# Fitting a nanobody to the helices of ComFB

How can a binder cover a patch of small, nonpolar side chains while accommodating the charges around it? That is the problem at this largely helical site on the competence protein ComFB from Desulfallaceae, where alanines, valine and methionine lie among acidic and basic residues. No binder described here has been made or tested, and all structures and binding effects are predictions.

Target sequence: MKIVNYTELAVKNILNELFENFSAKPNYCDCQLCKSRAAAMALNDLRPRYVTSDAELMAAKASFQSPSENAALVAIVMDAIRKVLNEPKHNFKPLTLE

Starting nanobody (VHH): QVQLQESGGGLVQAGGSLRLSCAASGTILSDNKVGWYRQAPGKQREWVAGIYIEDITNYADFVKGRFTISRDNAKNTVFLQMNSLKPEDTAVYYCNRIDFERRELAEPWGKGTQVTVSS

Co-folded model of the target and the binder:
Amino acid sequence: MKIVNYTELAVKNILNELFENFSAKPNYCDCQLCKSRAAAMALNDLRPRYVTSDAELMAAKASFQSPSENAALVAIVMDAIRKVLNEPKHNFKPLTLE
Amino acid sequence: QVQLQESGGGLVQAGGSLRLSCAASGTILSDNKVGWYRQAPGKQREWVAGIYIEDITNYADFVKGRFTISRDNAKNTVFLQMNSLKPEDTAVYYCNRIDFERRELAEPWGKGTQVTVSS
């Protein structure tokens, strides 16, 4: 059984680019843990979009191109990055469960 | 009641510059997320740039390096400095703010400000 959460793909596709907007901040960090924390925080604030076919995937992608949905996605990810960088937790170990 | 008003558009030759203004009444823009959008004739409205909390900014790829968004809290105004303008930048430009809880733009669209770039 294969399902894909398009919202997760959308966040992952823009995460690295949005992180670089913070690169001039004195507490900037782009390590895997900070990126994972920001992605997780953003996804917990977003509605999932589960799809089971390529047609559904393309429809989900098209809906995220609307000005309203794109603005919300970017703003939620930007706020998540800001919060993670303002409260770093570099000493936490990443998930080991696959 | 919140109202946003765009201004600063005009006719300019390719390579020229314009500075657009987004002035607000009924809200304080310093703590809001504000975006600039544009719509060319026969095209869908598209996002151009955004300014976020702590003045973090983000830009669409087609304007990176040419446009700069900024905020003047004393004037309650967000600006879009547009340099190296191209004929493809010809559009009506709009500003709006984002409502996080509703996951949508917070205001109805204003009249916008026309930018026309001649070749």

Numbering runs sequentially along each chain and follows no antibody scheme. Each step makes one or more swaps in the parent, meaning the best design so far, and is compared with that parent.

## The CDR2 and CDR3 loops

Step 1 is N58Q/L105F. The binder's Asn58 hydrogen-bonds to the target's Asn21, while its Leu105 grazes the target's Ser68 and Ala71. Is there room for larger residues at both positions?

Prediction: Affinity decreases, and the parent stays. The variant has no reliable modelled placement, so its contacts cannot show which swap is responsible.

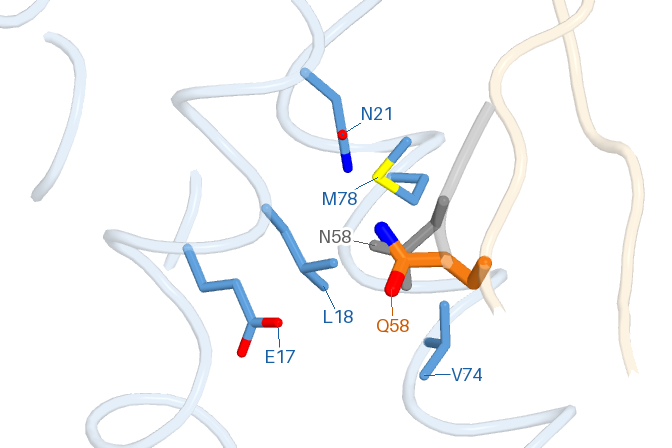
N58Q near the target's Glu17, Leu18 and Asn21, with the old side chain gray, the new one orange and target residues blue. Each close-up shows one of several predicted models, with close polar atoms joined by dashes; the text follows the consensus of the predictions, so the two can differ.

Step 2, F100D, replaces a CDR3 ring that rests against the target's Ile76. What does a small acid do in its place?

Prediction: Affinity increases greatly, and this design becomes the parent. Asp100 holds no lasting contact with the target, but the binder's Leu105 now reaches the target's Pro67. Removing the ring may let the loop settle better, though the contacts hardly explain so large a gain.

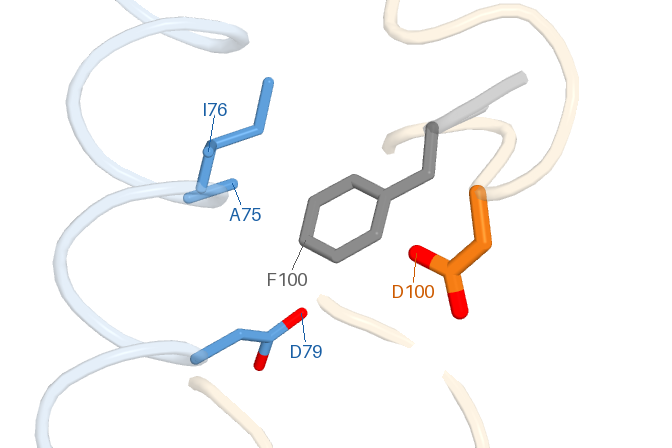
F100D beside the target's Ala75, Ile76 and Asp79.

In step 3, L105M alters the leucine now lying against the target's Pro67, Ser68 and Ala71. Can another hydrophobic side chain do the same job?

Prediction: The swap is harmful and is dropped. Met105 keeps no consistent contact, and the binder's Arg103 loses its salt bridge to the target's Asp45. Leucine's branched tip probably fits this surface better than a flexible, unbranched chain.

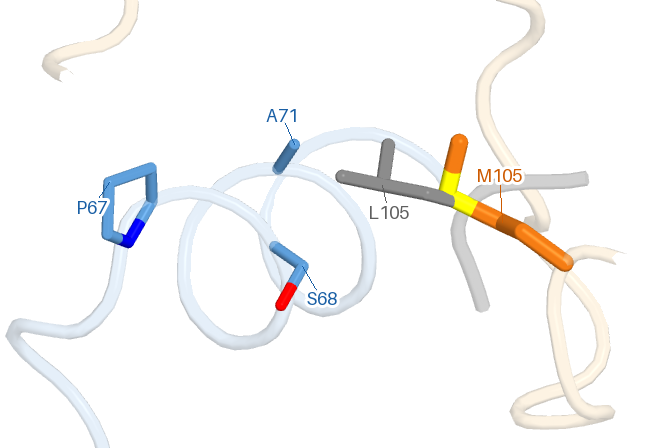
L105M with the target's Pro67, Ser68 and Ala71.

Step 4 is E54K. The binder's Glu54 lies along the target's Arg82, forms a salt bridge with it and hydrogen-bonds to Asn86. What follows from reversing the charge?

Prediction: Affinity is far lower, so Glu54 stays. No dependable binding geometry emerges, plausibly because an attraction to Arg82 becomes a repulsion.

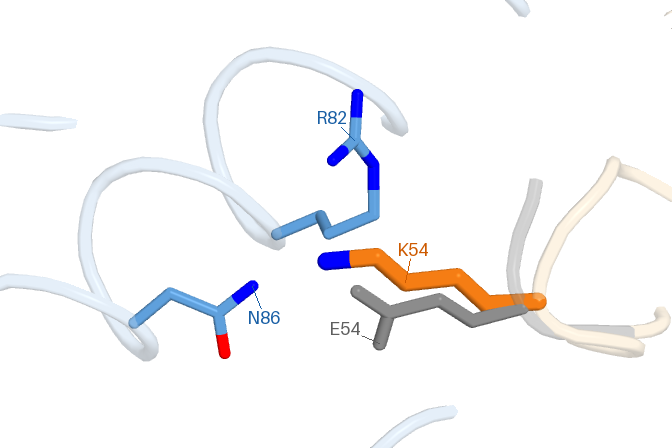
E54K laid onto the parent's pose, near the target's Arg82 and Asn86.

Step 5 combines I56Q/I98L. The binder's Ile56 nestles among the target's Asn21, Phe22, Lys25 and Met78, and its Ile98 touches Ala71. How does the interface take an amide at the first position and an isomer at the second?

Prediction: The pair is expected to reduce affinity sharply and is discarded. The modelled complex is uncertain. A polar group against Phe22 and Met78 is a reasonable suspect, but neither swap is tried alone.

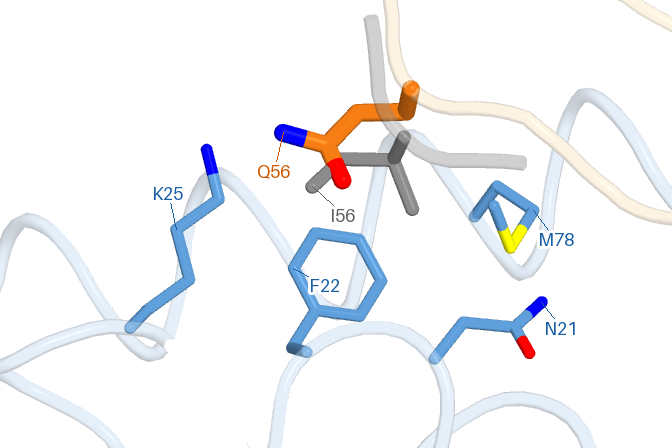
I56Q among the target's Asn21, Phe22, Lys25 and Met78.

Step 6 is R103Y/L105I. The binder's Arg103 pairs with the target's Asp45, hydrogen-bonds to its backbone and touches Ile76, while Leu105 covers Pro67, Ser68 and Ala71. Do a phenol and a differently branched chain suit these spots?

Prediction: Affinity is lower, and the parent is kept. Tyr103 hydrogen-bonds to the backbones of the target's Asp45 and Arg47 and touches Leu46, Arg47, Ala72 and Ile76. The binder's Asp100 also meets Ile76, but Ile105 retains only Ser68. The added contacts may not repay the lost charge and thinner packing at position 105.

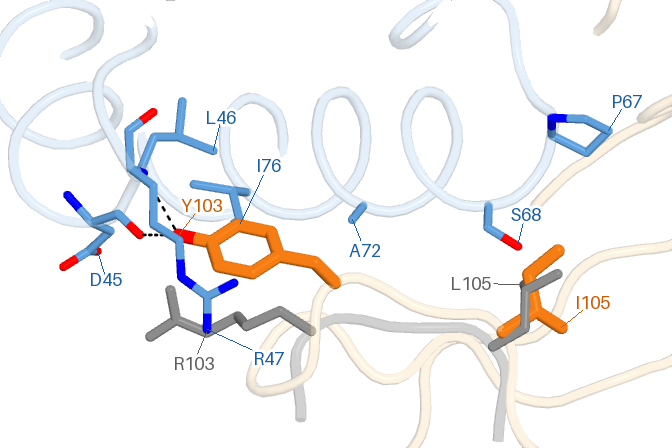
R103Y/L105I with the target's Asp45, Arg47, Ser68 and Ile76.

Step 7, I53W/L105P, changes the isoleucine that leans on the target's Arg82 and the leucine over Pro67, Ser68 and Ala71. Are rings welcome here?

Prediction: The combination is computed to be strongly unfavorable and is set aside. With no trustworthy pose, crowding by tryptophan and backbone restriction by proline both remain possible causes.

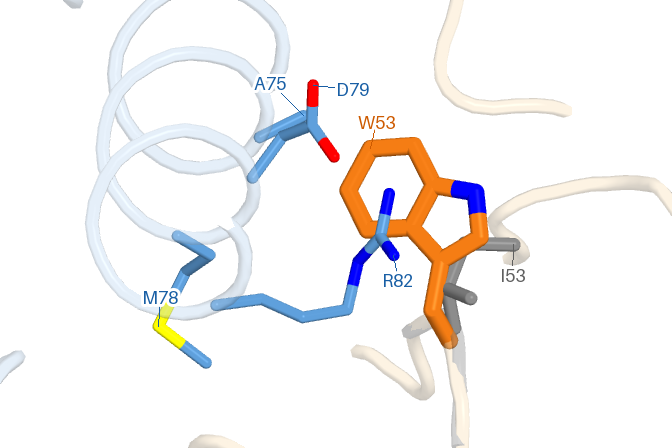
I53W near the target's Met78, Asp79 and Arg82.

Step 8 makes the swap R103E, at the arginine that engages both the side chain and backbone of the target's Asp45 and touches Ile76. How much does the sign of this charge matter?

Prediction: Affinity falls steeply, and Arg103 remains. The variant cannot be placed with confidence. Repulsion from Asp45 or other acidic target residues is a likely reason.

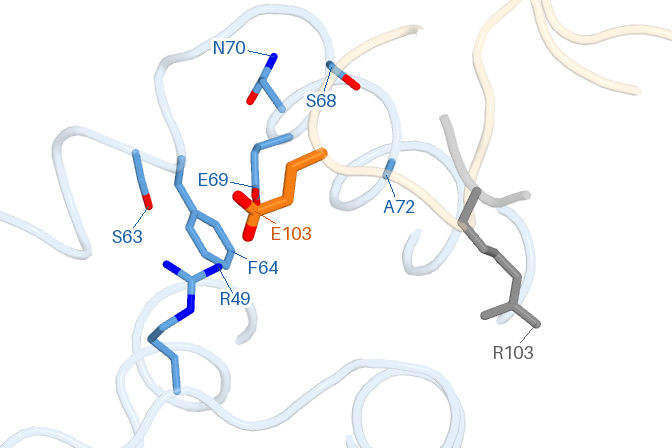
R103E laid onto the parent's pose, with the target's Arg49, Ser68, Glu69 and Ala72.

Step 9 is Y52S. The binder's Tyr52 lies across the target's Val74, Ala75 and Met78. Can a small side chain that keeps a hydroxyl stand in?

Prediction: This swap is very harmful and is not kept. The model finds no convincing arrangement, presumably because serine is too short to cover the nonpolar patch beneath the ring.

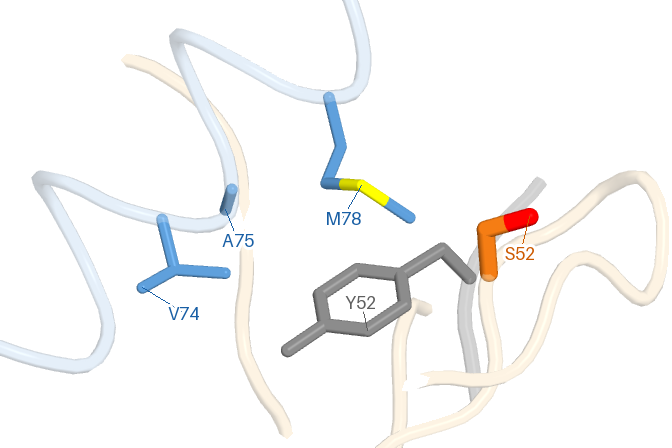
Y52S laid onto the parent's pose, over the target's Val74, Ala75 and Met78.

## Around the target's Asn21, Ala71 and Asp79

Step 10, N58H, returns to the asparagine that touches and hydrogen-bonds to the target's Asn21. What does an imidazole offer here?

Prediction: Affinity increases, making this the new parent. His58 preserves the bond to Asn21 and also contacts the target's Glu17 and Leu18, although the binder's Glu54 loses its salt bridge to Arg82. The ring seems to add buried surface while still serving as a polar partner.

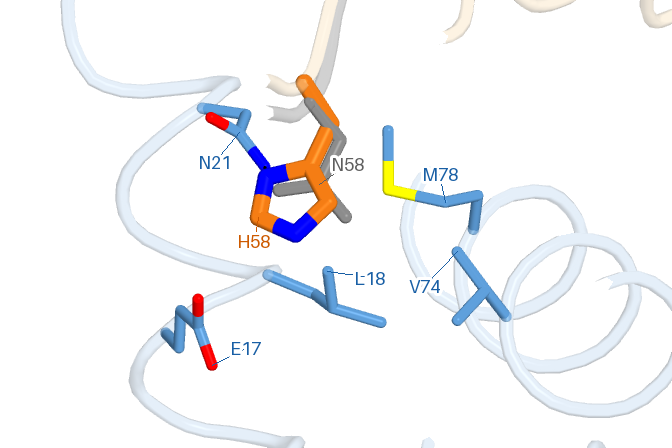
N58H beside the target's Glu17, Leu18 and Asn21.

In step 11, I98W enlarges the CDR3 residue that touches the target's Ala71. What does the extra bulk do?

Prediction: The swap is harmless but brings no clear gain, so Ile98 stays. Trp98 spreads over the target's Ala71, Ala72 and Ala75. Meanwhile the binder's His58 trades packing against Asn21 for Met78, and its Asp100 approaches the like-charged Asp79. Gains and costs may cancel.

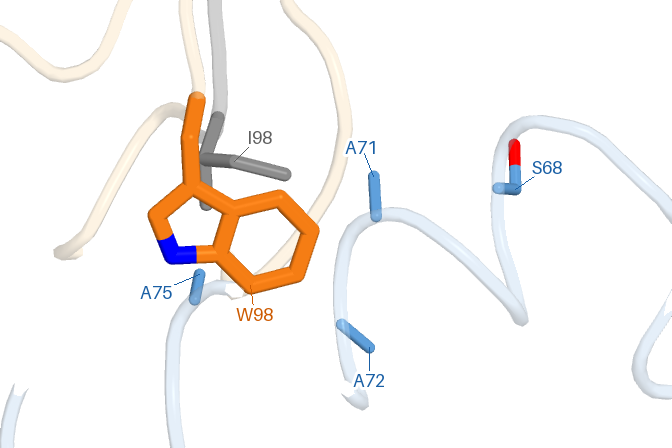
I98W over the target's Ala71, Ala72 and Ala75.

Step 12 is I53K. The binder's Ile53 rests against the target's Arg82, with Asp79 nearby. How does a positive charge fare among these neighbors?

Prediction: Affinity is much lower, and the parent is unchanged. No well-defined complex results. Lysine may be repelled by the target's Arg82 and by the binder's own Lys33, which already pairs with Asp79.

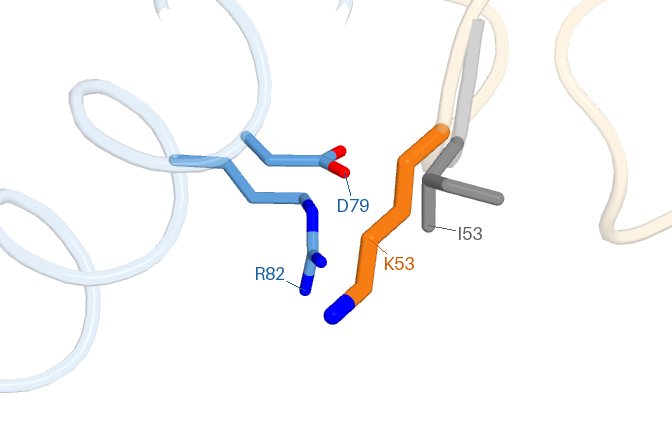
I53K laid onto the parent's pose, near the target's Asp79 and Arg82.

Step 13 is K33P/I53K. In CDR1, Lys33 touches the target's Ala75 and forms a salt bridge with Asp79, while Ile53 again starts against Arg82. What happens when both positions change?

Prediction: Together the swaps are expected to enhance affinity, and both enter the parent. Pro33 only brushes Ala75, and Lys53 takes over the bridge to Asp79 while lying against Arg82 despite their like charges. The binder's Glu54 regains its bridge to Arg82. Comparison with step 12 suggests that Lys53 helps only once the competing charge is gone, though K33P is never tried alone.

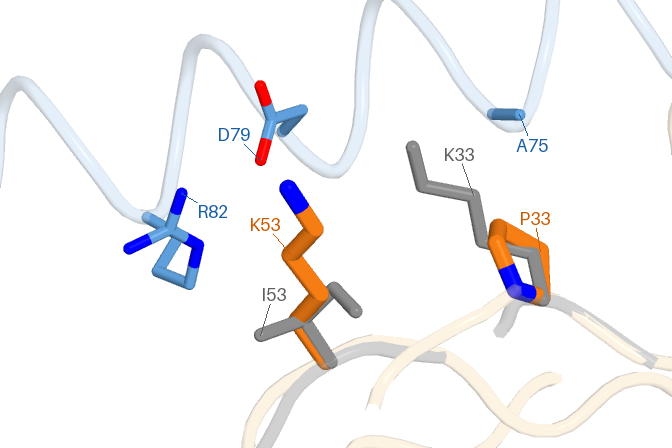
K33P/I53K with the target's Ala75, Asp79 and Arg82.

## The flanks near the target's Asp45 and Glu17

Step 14, R103G, removes the side chain that pairs with the target's Asp45 and hydrogen-bonds to its backbone. Does CDR3 need it?

Prediction: Affinity decreases, so the arginine is retained. Gly103 merely skims the target's Ser68 and Ala72. The binder's Leu105 loses a backbone hydrogen bond to Ser68, and its Asp100 nears the target's Asp79. Lost charge and a looser loop could both contribute.

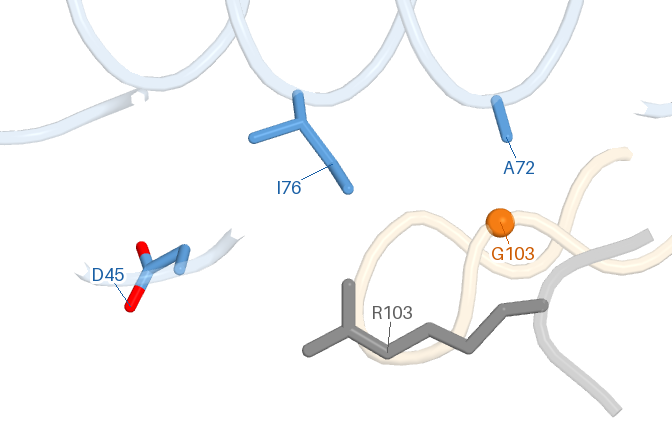
R103G with the target's Asp45, Ala72 and Ile76.

Step 15 is P33R/L105I. The binder's Pro33 has only glancing contact with the target's Ala75, while Leu105 covers Pro67, Ser68 and Ala71 and makes that backbone bond to Ser68. How do arginine and isoleucine compare?

Prediction: The pair is computed to be highly unfavorable and is dropped. Arg33 touches Ala75 and bridges to Asp79, and the binder's His58 gains a hydrogen bond to Glu17. Ile105 keeps the packing but loses the backbone bond. Renewed competition with Lys53 would fit steps 12 and 13, but the isoleucine may share the blame.

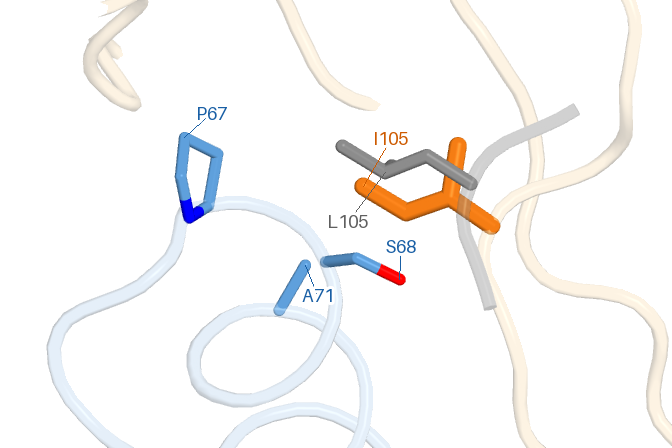
L105I against the target's Pro67, Ser68 and Ala71.

Step 16 combines E54H/H58Y. The binder's Glu54 now bridges to the target's Lys25 and Arg82 and hydrogen-bonds to Asn86. Its His58 touches Glu17 and Leu18 and bonds to Asn21. Can these positions take new aromatic side chains?

Prediction: Affinity drops greatly, and neither swap is kept. The variant's position on the target is unresolved. Losing the acid between basic neighbors is a plausible cause, though the larger ring at position 58 may also fit poorly.

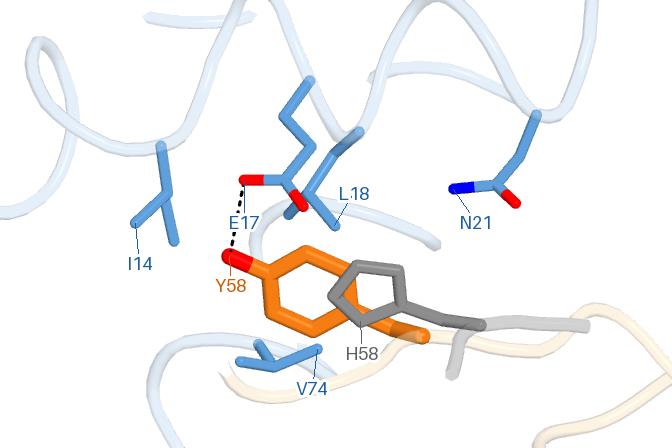
H58Y near the target's Glu17, Leu18 and Asn21.

Step 17 makes H58Q alone. Can a flexible amide replace the ring that sits against the target's Glu17, Leu18 and Asn21?

Prediction: Affinity is far lower, so His58 stays. Gln58 hydrogen-bonds to Glu17 and touches Leu18 but leaves Asn21, and the binder shifts. Its framework Arg45 meets the target's Pro67, and its Trp47 bonds to Gln65 and Asn70, while Tyr52 leaves Ala75 and Lys53 leaves Arg82. The bond to Asn21, which asparagine and histidine both make, may help hold CDR2 in register.

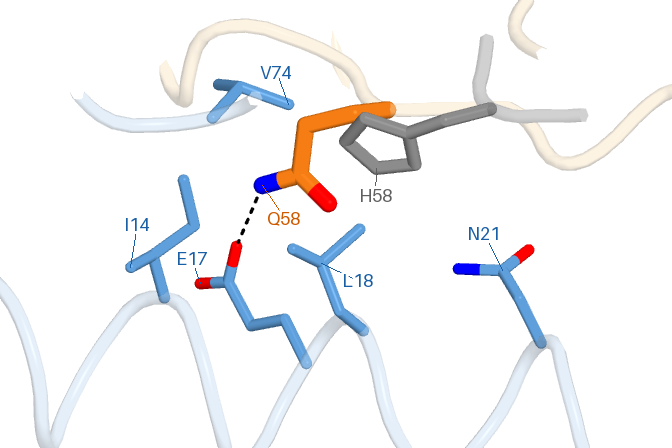
H58Q beside the target's Glu17, Leu18 and Asn21.

Step 18, H58Q/R102L, again replaces the histidine at the target's Glu17, Leu18 and Asn21, and also changes a CDR3 arginine with no persistent target contact. Does the second swap alter the picture?

Prediction: This pair is also very harmful and is discarded. No credible pose is found. H58Q alone could account for the loss, leaving the effect of Leu102 unknown.

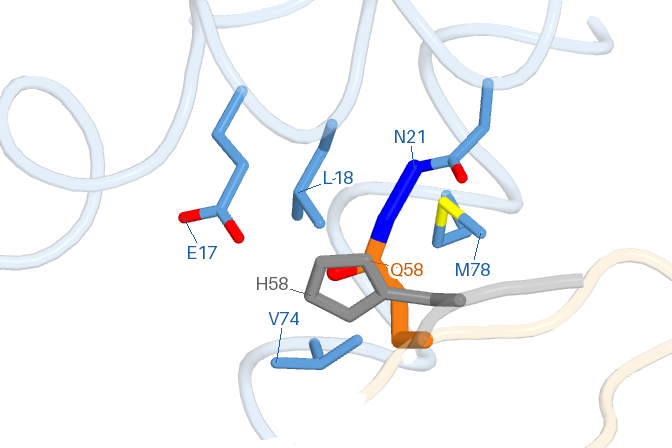
H58Q with the target's Glu17, Asn21 and Met78.

Step 19 is R103K. The binder's Arg103 holds the target's Asp45 through a salt bridge and a hydrogen bond to its backbone. Is lysine equivalent?

Prediction: Affinity is essentially unchanged, and the parent stays. Lys103 loses both links to Asp45 and only grazes the target's Ala72. Given the results with glutamate and glycine, positive charge in this region may matter more than the exact pairing.

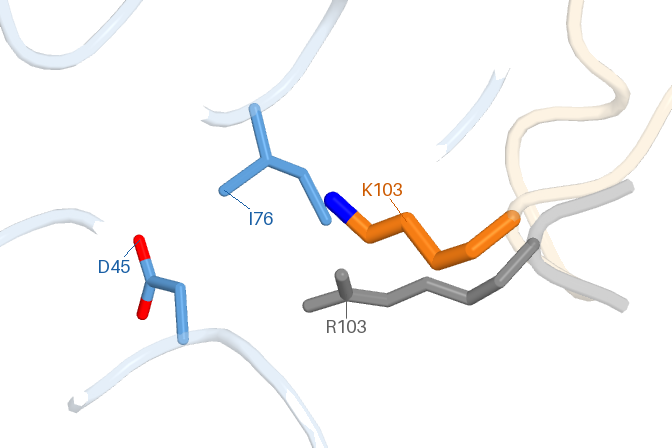
R103K near the target's Asp45 and Ile76.

## The whole interface

The best design is the one from step 13, carrying K33P/I53K/N58H/F100D. Its predicted affinity is far higher than that of the starting nanobody, and its interface is modelled with confidence.

Final sequence: QVQLQESGGGLVQAGGSLRLSCAASGTILSDNPVGWYRQAPGKQREWVAGIYKEDITHYADFVKGRFTISRDNAKNTVFLQMNSLKPEDTAVYYCNRIDDERRELAEPWGKGTQVTVSS

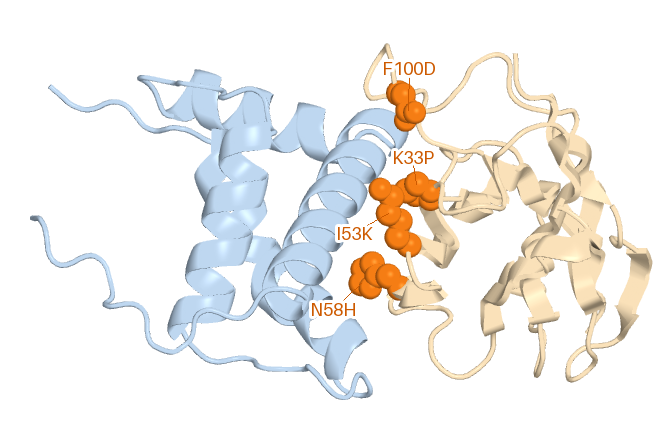
The final complex, with the target pale blue, the binder pale orange and the side chains that differ from the start as orange spheres.

The predictions favor a binder anchored through CDR2. It needs a broad ring such as Tyr52 over the target's Val74, Ala75 and Met78, an acid at position 54 facing Lys25 and Arg82, and histidine at position 58 to combine packing with a bond to Asn21. A hydrophobic residue at position 56 also appears to suit Phe22 and Met78, although that evidence comes from a double swap. The target's Asp79 seems best served by a single basic partner, here Lys53 with proline at position 33.

In CDR3, the predictions favor leucine at position 105 over the target's Pro67, Ser68 and Ala71, arginine or lysine at 103, and aspartate rather than phenylalanine at 100. Position 98 accepts isoleucine or tryptophan. They argue against reversing the charge at 54 or 103, shrinking Tyr52, placing glutamine at 58, or putting basic residues at both 33 and 53. Added contacts alone are a poor guide, since several variants gain them with no rise in predicted affinity.